Designing a minibinder against an antibiotic biosynthesis monooxygenase

The target is an antibiotic biosynthesis monooxygenase from Rhodospirillales.

Target sequence: MFVIVAEFLIKPEKIADFHKVIGKQAEASVAEEAGCLQFDVVQSEENPAAFILYEVYANAAAFDEDHITIPRFEKFLAEANTMVAEDPLVRRMTRIFANAE

Starting binder sequence: SPIDFYREALEIIKKYGKPKEELKKLVKELFIKYIKENPDITDAEYAVLRFLHRQALEVVDEKNQ

All structures and binding outcomes here are computed, and none has been tested by experiment.

1. Q: What happens when the starting binder, our first baseline, takes R7N and E62A? A: Predicted affinity falls sharply, and the complex cannot be modelled reliably. Binder Glu62, in helix 3, forms a salt bridge with target Arg92 that alanine cannot make, while Arg7, in helix 1, only grazes target Thr69. The lost charge pair is the likelier cause, though the substitutions are not tested separately.

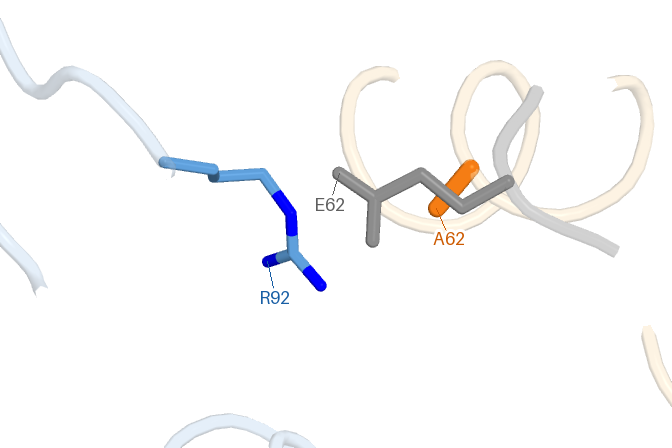
E62A beside target Arg92, with the old side chain gray, the new one orange and target residues blue. These views use one predicted model apiece and draw its polar contacts as dashes; the description keeps to bonds found in a majority of the models.

2. Q: How does the binder fare with K14R, E21K and L52Y? A: It is predicted to bind better and becomes the baseline. In helix 3, Tyr52 keeps leucine's contact with target Ile68, adds a hydrogen bond to that residue's backbone and reaches target Phe73. Arg14 preserves the salt bridge to target Glu65, and position 21 makes no lasting contact. Tyrosine's pairing of a ring with a hydrogen-bond donor plausibly drives the gain.

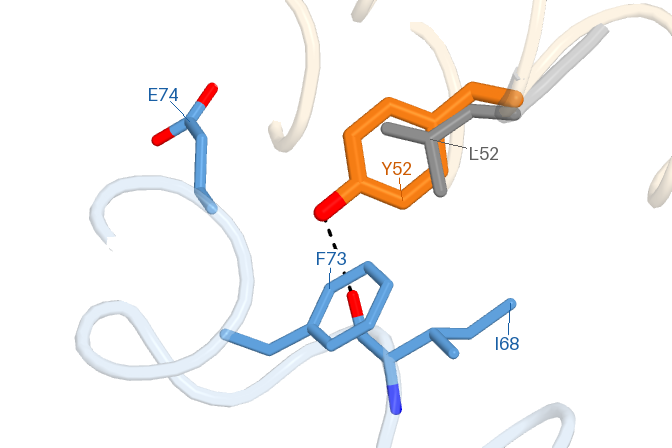
L52Y with target Ile68, Phe73 and Glu74.

3. Q: What do F51Y, R54H and E58Y do to helix 3? A: The design ranks far lower. Phe51 sits against target Ile68, Phe73 and Leu77, a greasy patch that may not welcome a hydroxyl, and Tyr51 loses Ile68. His54, shorter and mostly uncharged, gives up the salt bridge to target Asp87. Tyr58 still rests against target Arg92.

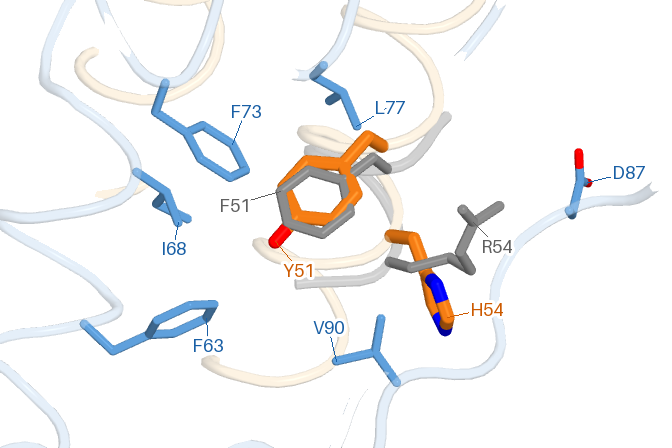
F51Y and R54H with target Phe63, Ile68, Phe73, Leu77, Asp87 and Val90.

4. Q: What comes of shrinking two side chains with I3V and A44G? A: Predicted affinity rises, and both substitutions enter the baseline. Val3 keeps its contact with target Thr69 and its backbone hydrogen bond to target Glu74, while position 44 still only skims target Ala78 and Asn81. Binder Tyr6 and Tyr52 gain hydrogen bonds to target Asp64 and Glu74, respectively. Smaller residues may let the helices settle differently, although some other contacts fade.

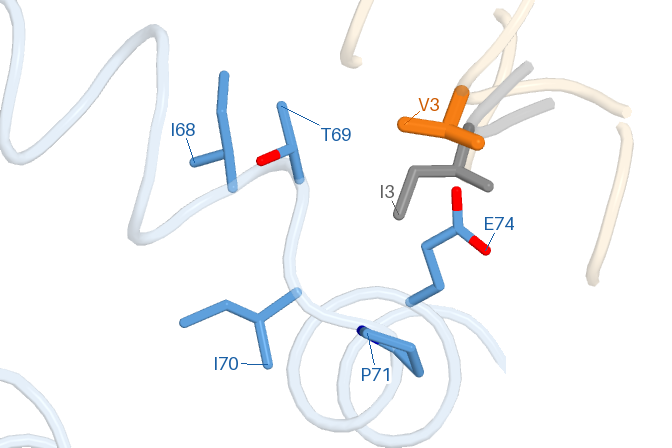
I3V with target Ile68, Thr69, Ile70, Pro71 and Glu74.

5. Q: What is the effect of Y52H with E58K? A: The ranking is about the same, so the baseline stays. His52 retains the hydrogen bond to the backbone of target Ile68 but loses target Glu74. Lys58 stays against target Arg92 and adds a hydrogen bond to the backbone of target Val90. Histidine may preserve tyrosine's essential role, or a loss and a gain may cancel.

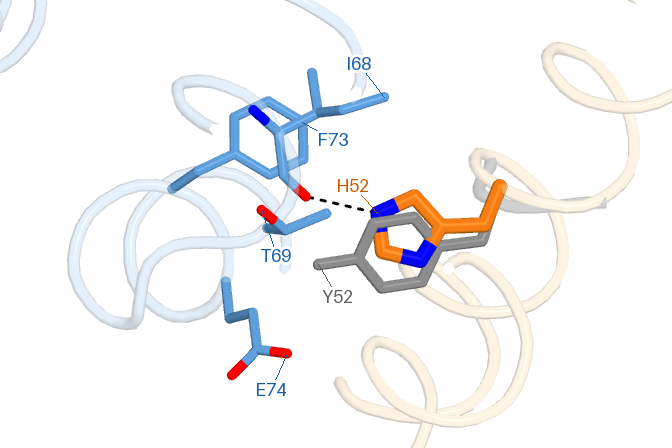
Y52H with target Ile68, Thr69, Phe73 and Glu74.

6. Q: And V3A combined with Y52I? A: This design is predicted to bind much worse, with no dependable placement on the target. Isoleucine cannot make Tyr52's hydrogen bonds to target Ile68 and Glu74, and alanine offers target Thr69 less surface than Val3 does. Either could contribute.

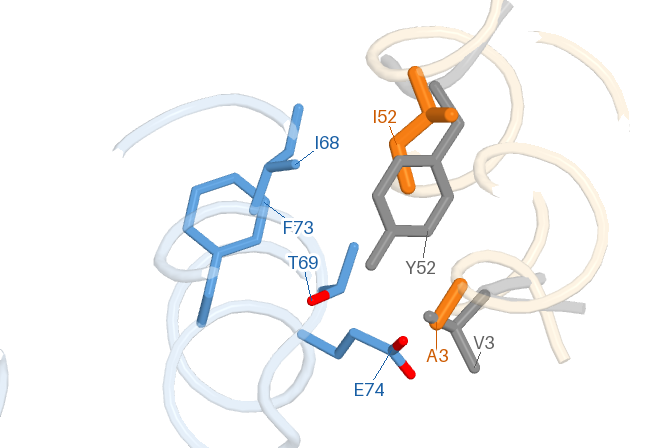
Y52I and V3A with target Ile68, Thr69, Phe73 and Glu74.

7. Q: Where do D43Q, E58W and E62Y lead? A: To a much lower ranking. Trp58 spreads over target Val90 and Arg92, but Tyr62 cannot keep glutamate's salt bridge to Arg92, and binder Gln55 loses its hydrogen bond there too. Position 43 remains at the fringe of target Asn81. Aromatic surface seems a poor substitute for polar partners around this arginine.

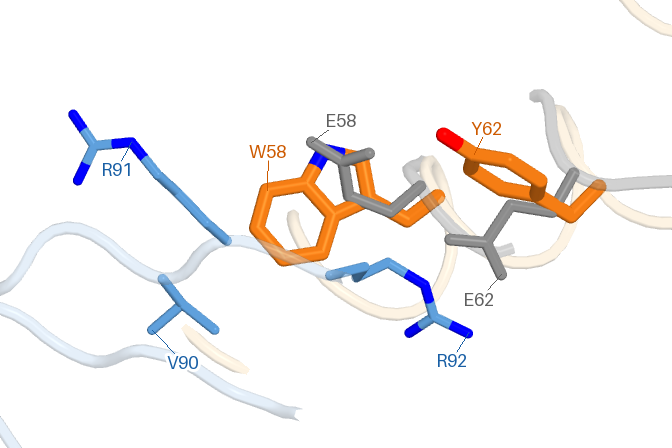
E58W and E62Y with target Val90, Arg91 and Arg92.

8. Q: What if G44A and Y52L restore two starting residues? A: Predicted affinity drops steeply. Leu52 still touches target Ile68 but has no hydrogen bond to its backbone or to target Glu74. Position 44 has little contact as either residue, so the missing tyrosine is the more plausible cause.

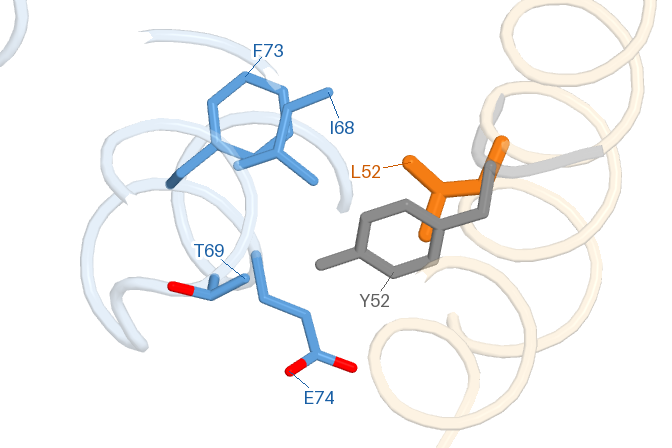
Y52L with target Ile68, Thr69, Phe73 and Glu74.

9. Q: How does helix 1 respond to R7F, L10I and R14H? A: The design ranks far below the baseline. Phe7 makes fuller contact with target Thr69, but Ile10 loses leucine's light touch on target Asp64 and Glu65, and His14 drops the salt bridge to Glu65. Binder Tyr6 also loses a hydrogen bond to Asp64. This acidic edge may suit a long, positive side chain better than extra hydrophobic surface.

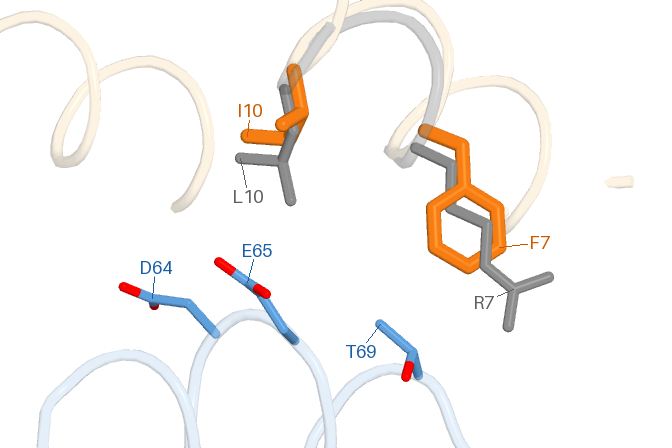
R7F and L10I with target Asp64, Glu65 and Thr69.

10. Q: What follows from V3A, R54Q and E62R? A: The binder is predicted to bind worse. Ala3 keeps the backbone hydrogen bond to target Glu74 but no longer reaches target Thr69. Neutral Gln54 loses the salt bridge to target Asp87, and Arg62 puts a positive charge beside target Arg92, turning attraction into likely repulsion. All three changes could be costly.

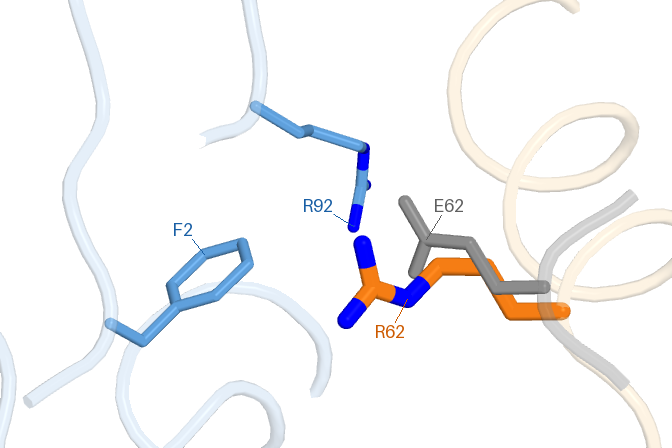
E62R with target Phe2 and Arg92.

11. Q: How do R14K, Y52L and Q55L compare with the baseline? A: Together they rank lower. Leu55 finds target Phe63 and Val90 but forfeits glutamine's hydrogen bond to target Arg92. Leu52 exchanges tyrosine's bonds to target Ile68 and Glu74 for contact with Phe73. Lys14 misses target Glu65, though lysine reaches it in the starting design. The new hydrophobic contacts apparently do not repay the polar ones lost.

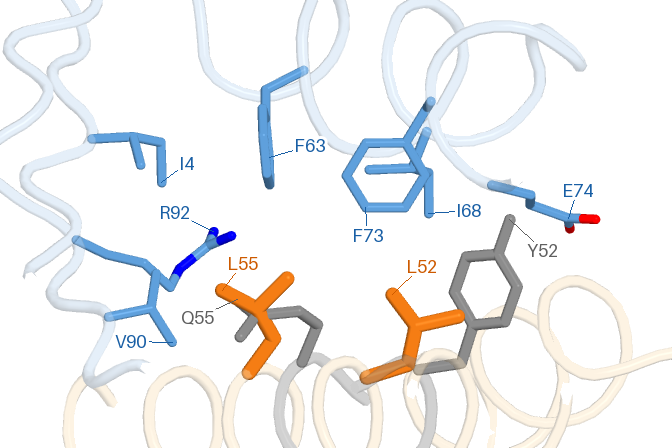
Q55L and Y52L with target Ile4, Phe63, Ile68, Phe73, Glu74, Val90 and Arg92.

12. Q: What do V48L, E62D and N64F bring? A: Predicted affinity rises, making this the baseline. Leu48 lies against target Glu74 and Leu77 but leaves Ala78. Asp62 keeps the salt bridge to target Arg92, despite sitting near the like charge of target Asp64, and binder Phe64 has no persistent contact. Binder Val3 and Tyr52 lose their hydrogen bonds to Glu74, and Tyr6 keeps its bond to the Asp64 backbone only. The contacts do not explain the gain.

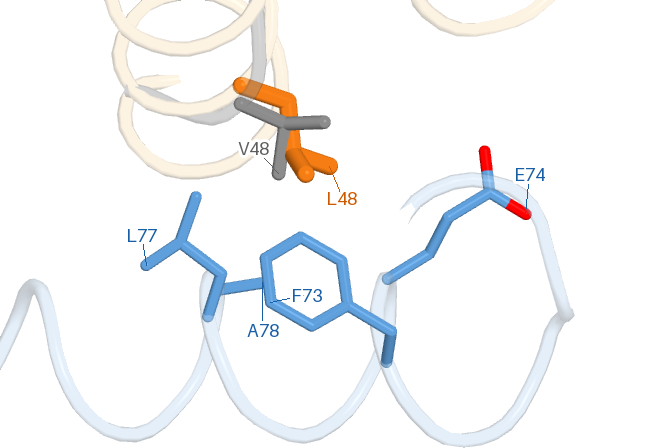
V48L with target Phe73, Glu74, Leu77 and Ala78.

13. Q: What happens with Y6H and D62E? A: The design is predicted to bind far worse. Tyr6, in helix 1, lies across target Asp64, Ile68 and Thr69. Histidine keeps the hydrogen bond to the Asp64 backbone, but its smaller ring nestles only against Ile68. Glu62 maintains the salt bridge to target Arg92, which points toward position 6 as the problem.

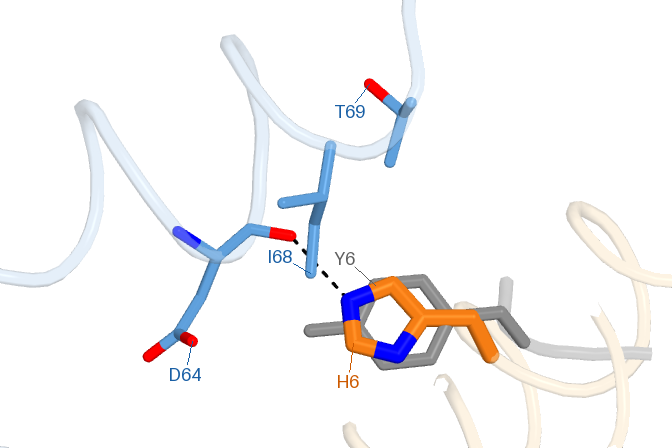
Y6H with target Asp64, Ile68 and Thr69.

14. Q: How does the combination Y6K, D43E and A47V perform? A: It ranks much lower, and its position on the target is uncertain. Flexible lysine lacks the flat ring that Tyr6 lays over target Ile68 and Thr69. In the baseline, binder Asp43 hydrogen-bonds to target Asn81 through its backbone and Ala47 sits against the same residue, so larger side chains might also crowd that spot.

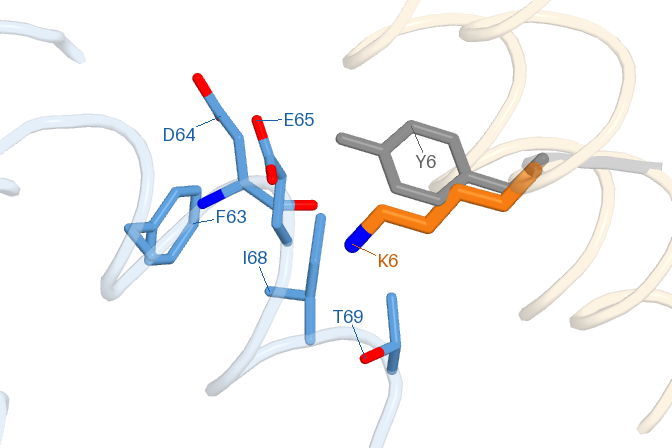
Y6K, laid onto the baseline's pose, with target Phe63, Asp64, Glu65, Ile68 and Thr69.

15. Q: What if Y6F and Y52F remove two hydroxyls, alongside D62E? A: Predicted affinity falls. Both rings still touch target Ile68, but the hydrogen bonds to the backbones of target Asp64 and Ile68 vanish, and Phe6 also loses target Thr69. Glu62 still pairs with target Arg92. The hydroxyls probably matter, though their separate contributions are unknown.

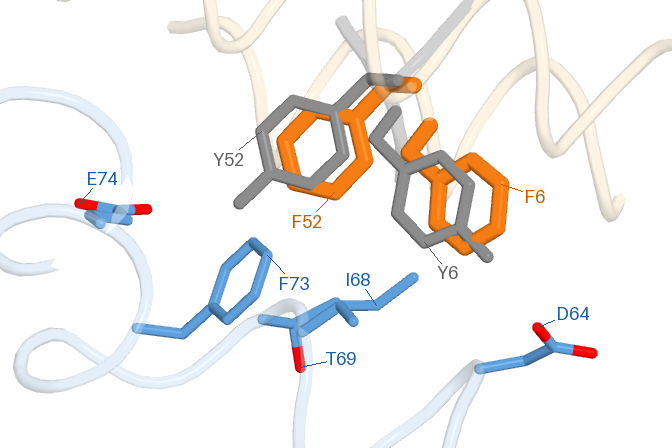
Y6F and Y52F with target Asp64, Ile68, Thr69, Phe73 and Glu74.

16. Q: What is the result of Y6L, L10Q and R50E? A: The ranking falls a long way, and no trustworthy complex emerges. Leucine has neither the ring nor the hydroxyl of Tyr6, and Glu50 replaces arginine's salt bridge to target Asp87 with a like charge. Leu10 only brushes target Asp64 and Glu65, so the other two substitutions look more consequential.

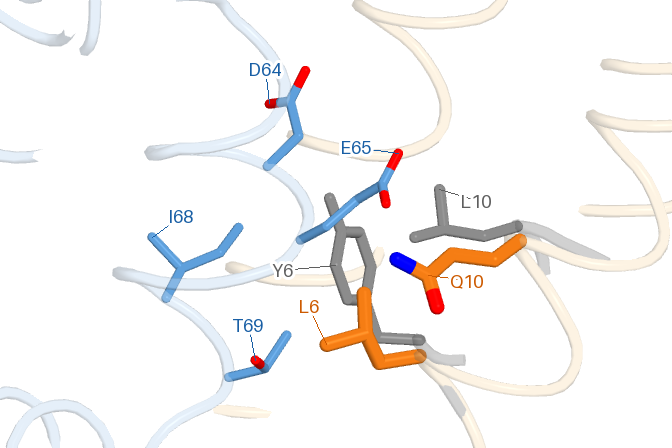
Y6L and L10Q, laid onto the baseline's pose, with target Asp64, Glu65, Ile68 and Thr69.

17. Q: How do Y6F, L48V and Y52L fare together? A: The design is predicted to bind worse. Phe6 covers target Asp64, Ile68 and Thr69 as tyrosine does, Val48 keeps target Glu74 and Leu77, and Leu52 keeps Ile68. With that packing preserved, the clearest losses are the hydrogen bonds from the binder's tyrosines to the target backbone, strengthening the case for them.

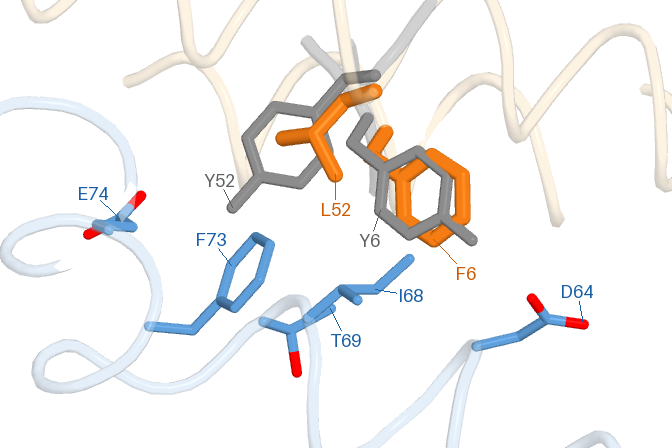
Y6F and Y52L with target Asp64, Ile68, Thr69, Phe73 and Glu74.

18. Q: What do the large aromatics of R50Y, Y52W and E58W do? A: Predicted affinity falls sharply, and the binder cannot be placed with any certainty. Tyr50 lacks the charge to pair with target Asp87. Trp52 can donate a hydrogen bond, but its shape may not suit the site at target Ile68, and Trp58 adds bulk beside target Arg92. These explanations cannot be separated.

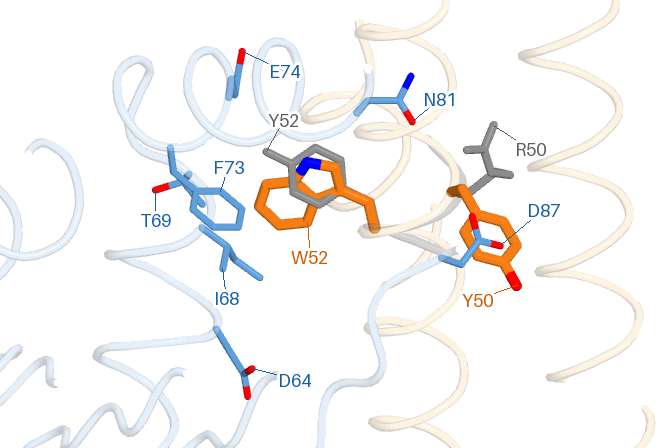
Y52W and R50Y with target Asp64, Ile68, Thr69, Phe73, Glu74, Asn81 and Asp87.

19. Q: What happens when S1G accompanies Y6H? A: The design ranks far lower. Position 1 stays clear of the target as either residue, so this comes close to testing His6 alone. Histidine again keeps the bond to the backbone of target Asp64 and its contact with Ile68, while losing packing against Asp64 and Thr69. The hydrogen bond apparently needs tyrosine's broader ring to go with it.

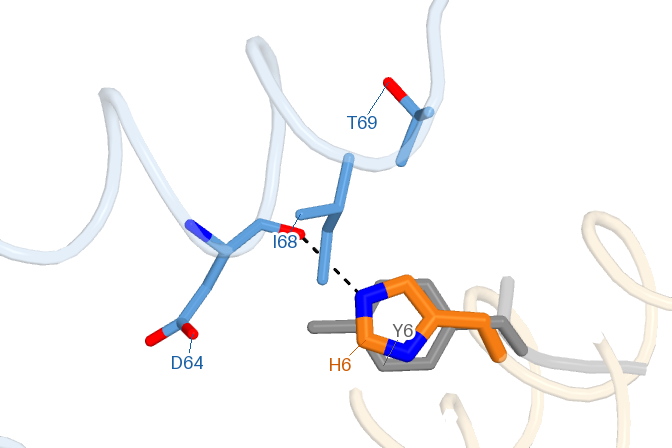
Y6H with target Asp64, Ile68 and Thr69.

The best overall is design 12, which carries I3V, K14R, E21K, A44G, V48L, L52Y, E62D and N64F. It is predicted to bind far better than the starting binder, with a confidently modelled interface.

Final binder sequence: SPVDFYREALEIIRKYGKPKKELKKLVKELFIKYIKENPDITDGEYALLRFYHRQALEVVDDKFQ

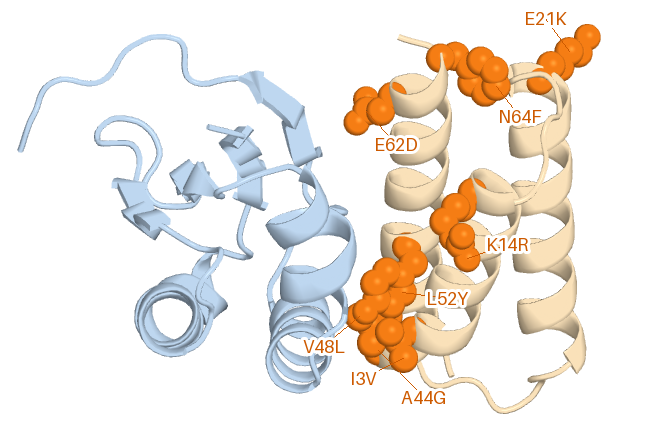
The final complex, with the target pale blue, the binder pale orange and the side chains that differ from the start as orange spheres.

So what does this target want? The predictions favor a hydrophobic center, with binder Phe51 against target Ile68, Phe73 and Leu77, Leu48 beside it, and Val3 at target Thr69. They favor tyrosine at binder positions 6 and 52, where each packs against target Ile68 and hydrogen-bonds to the target backbone. Histidine appears tolerable at 52, but not at 6.

Around that center, the predictions favor complementary charges: arginines at binder positions 50 and 54 for target Asp87, and an acidic residue at 62 for target Arg92. Arg14 can pair with target Glu65, although that bridge is not a steady feature of the final model. The best design also keeps small residues at 44 and 47 and polar Gln55.

The predictions disfavor removing the tyrosine hydroxyls, shrinking the ring at 6, cutting position 3 to alanine, neutralizing or reversing the paired charges, and putting bulky aromatics near target Arg92. Because every design changes several residues at once, these preferences are inferences, firmest at positions 6 and 52, where the pattern repeats.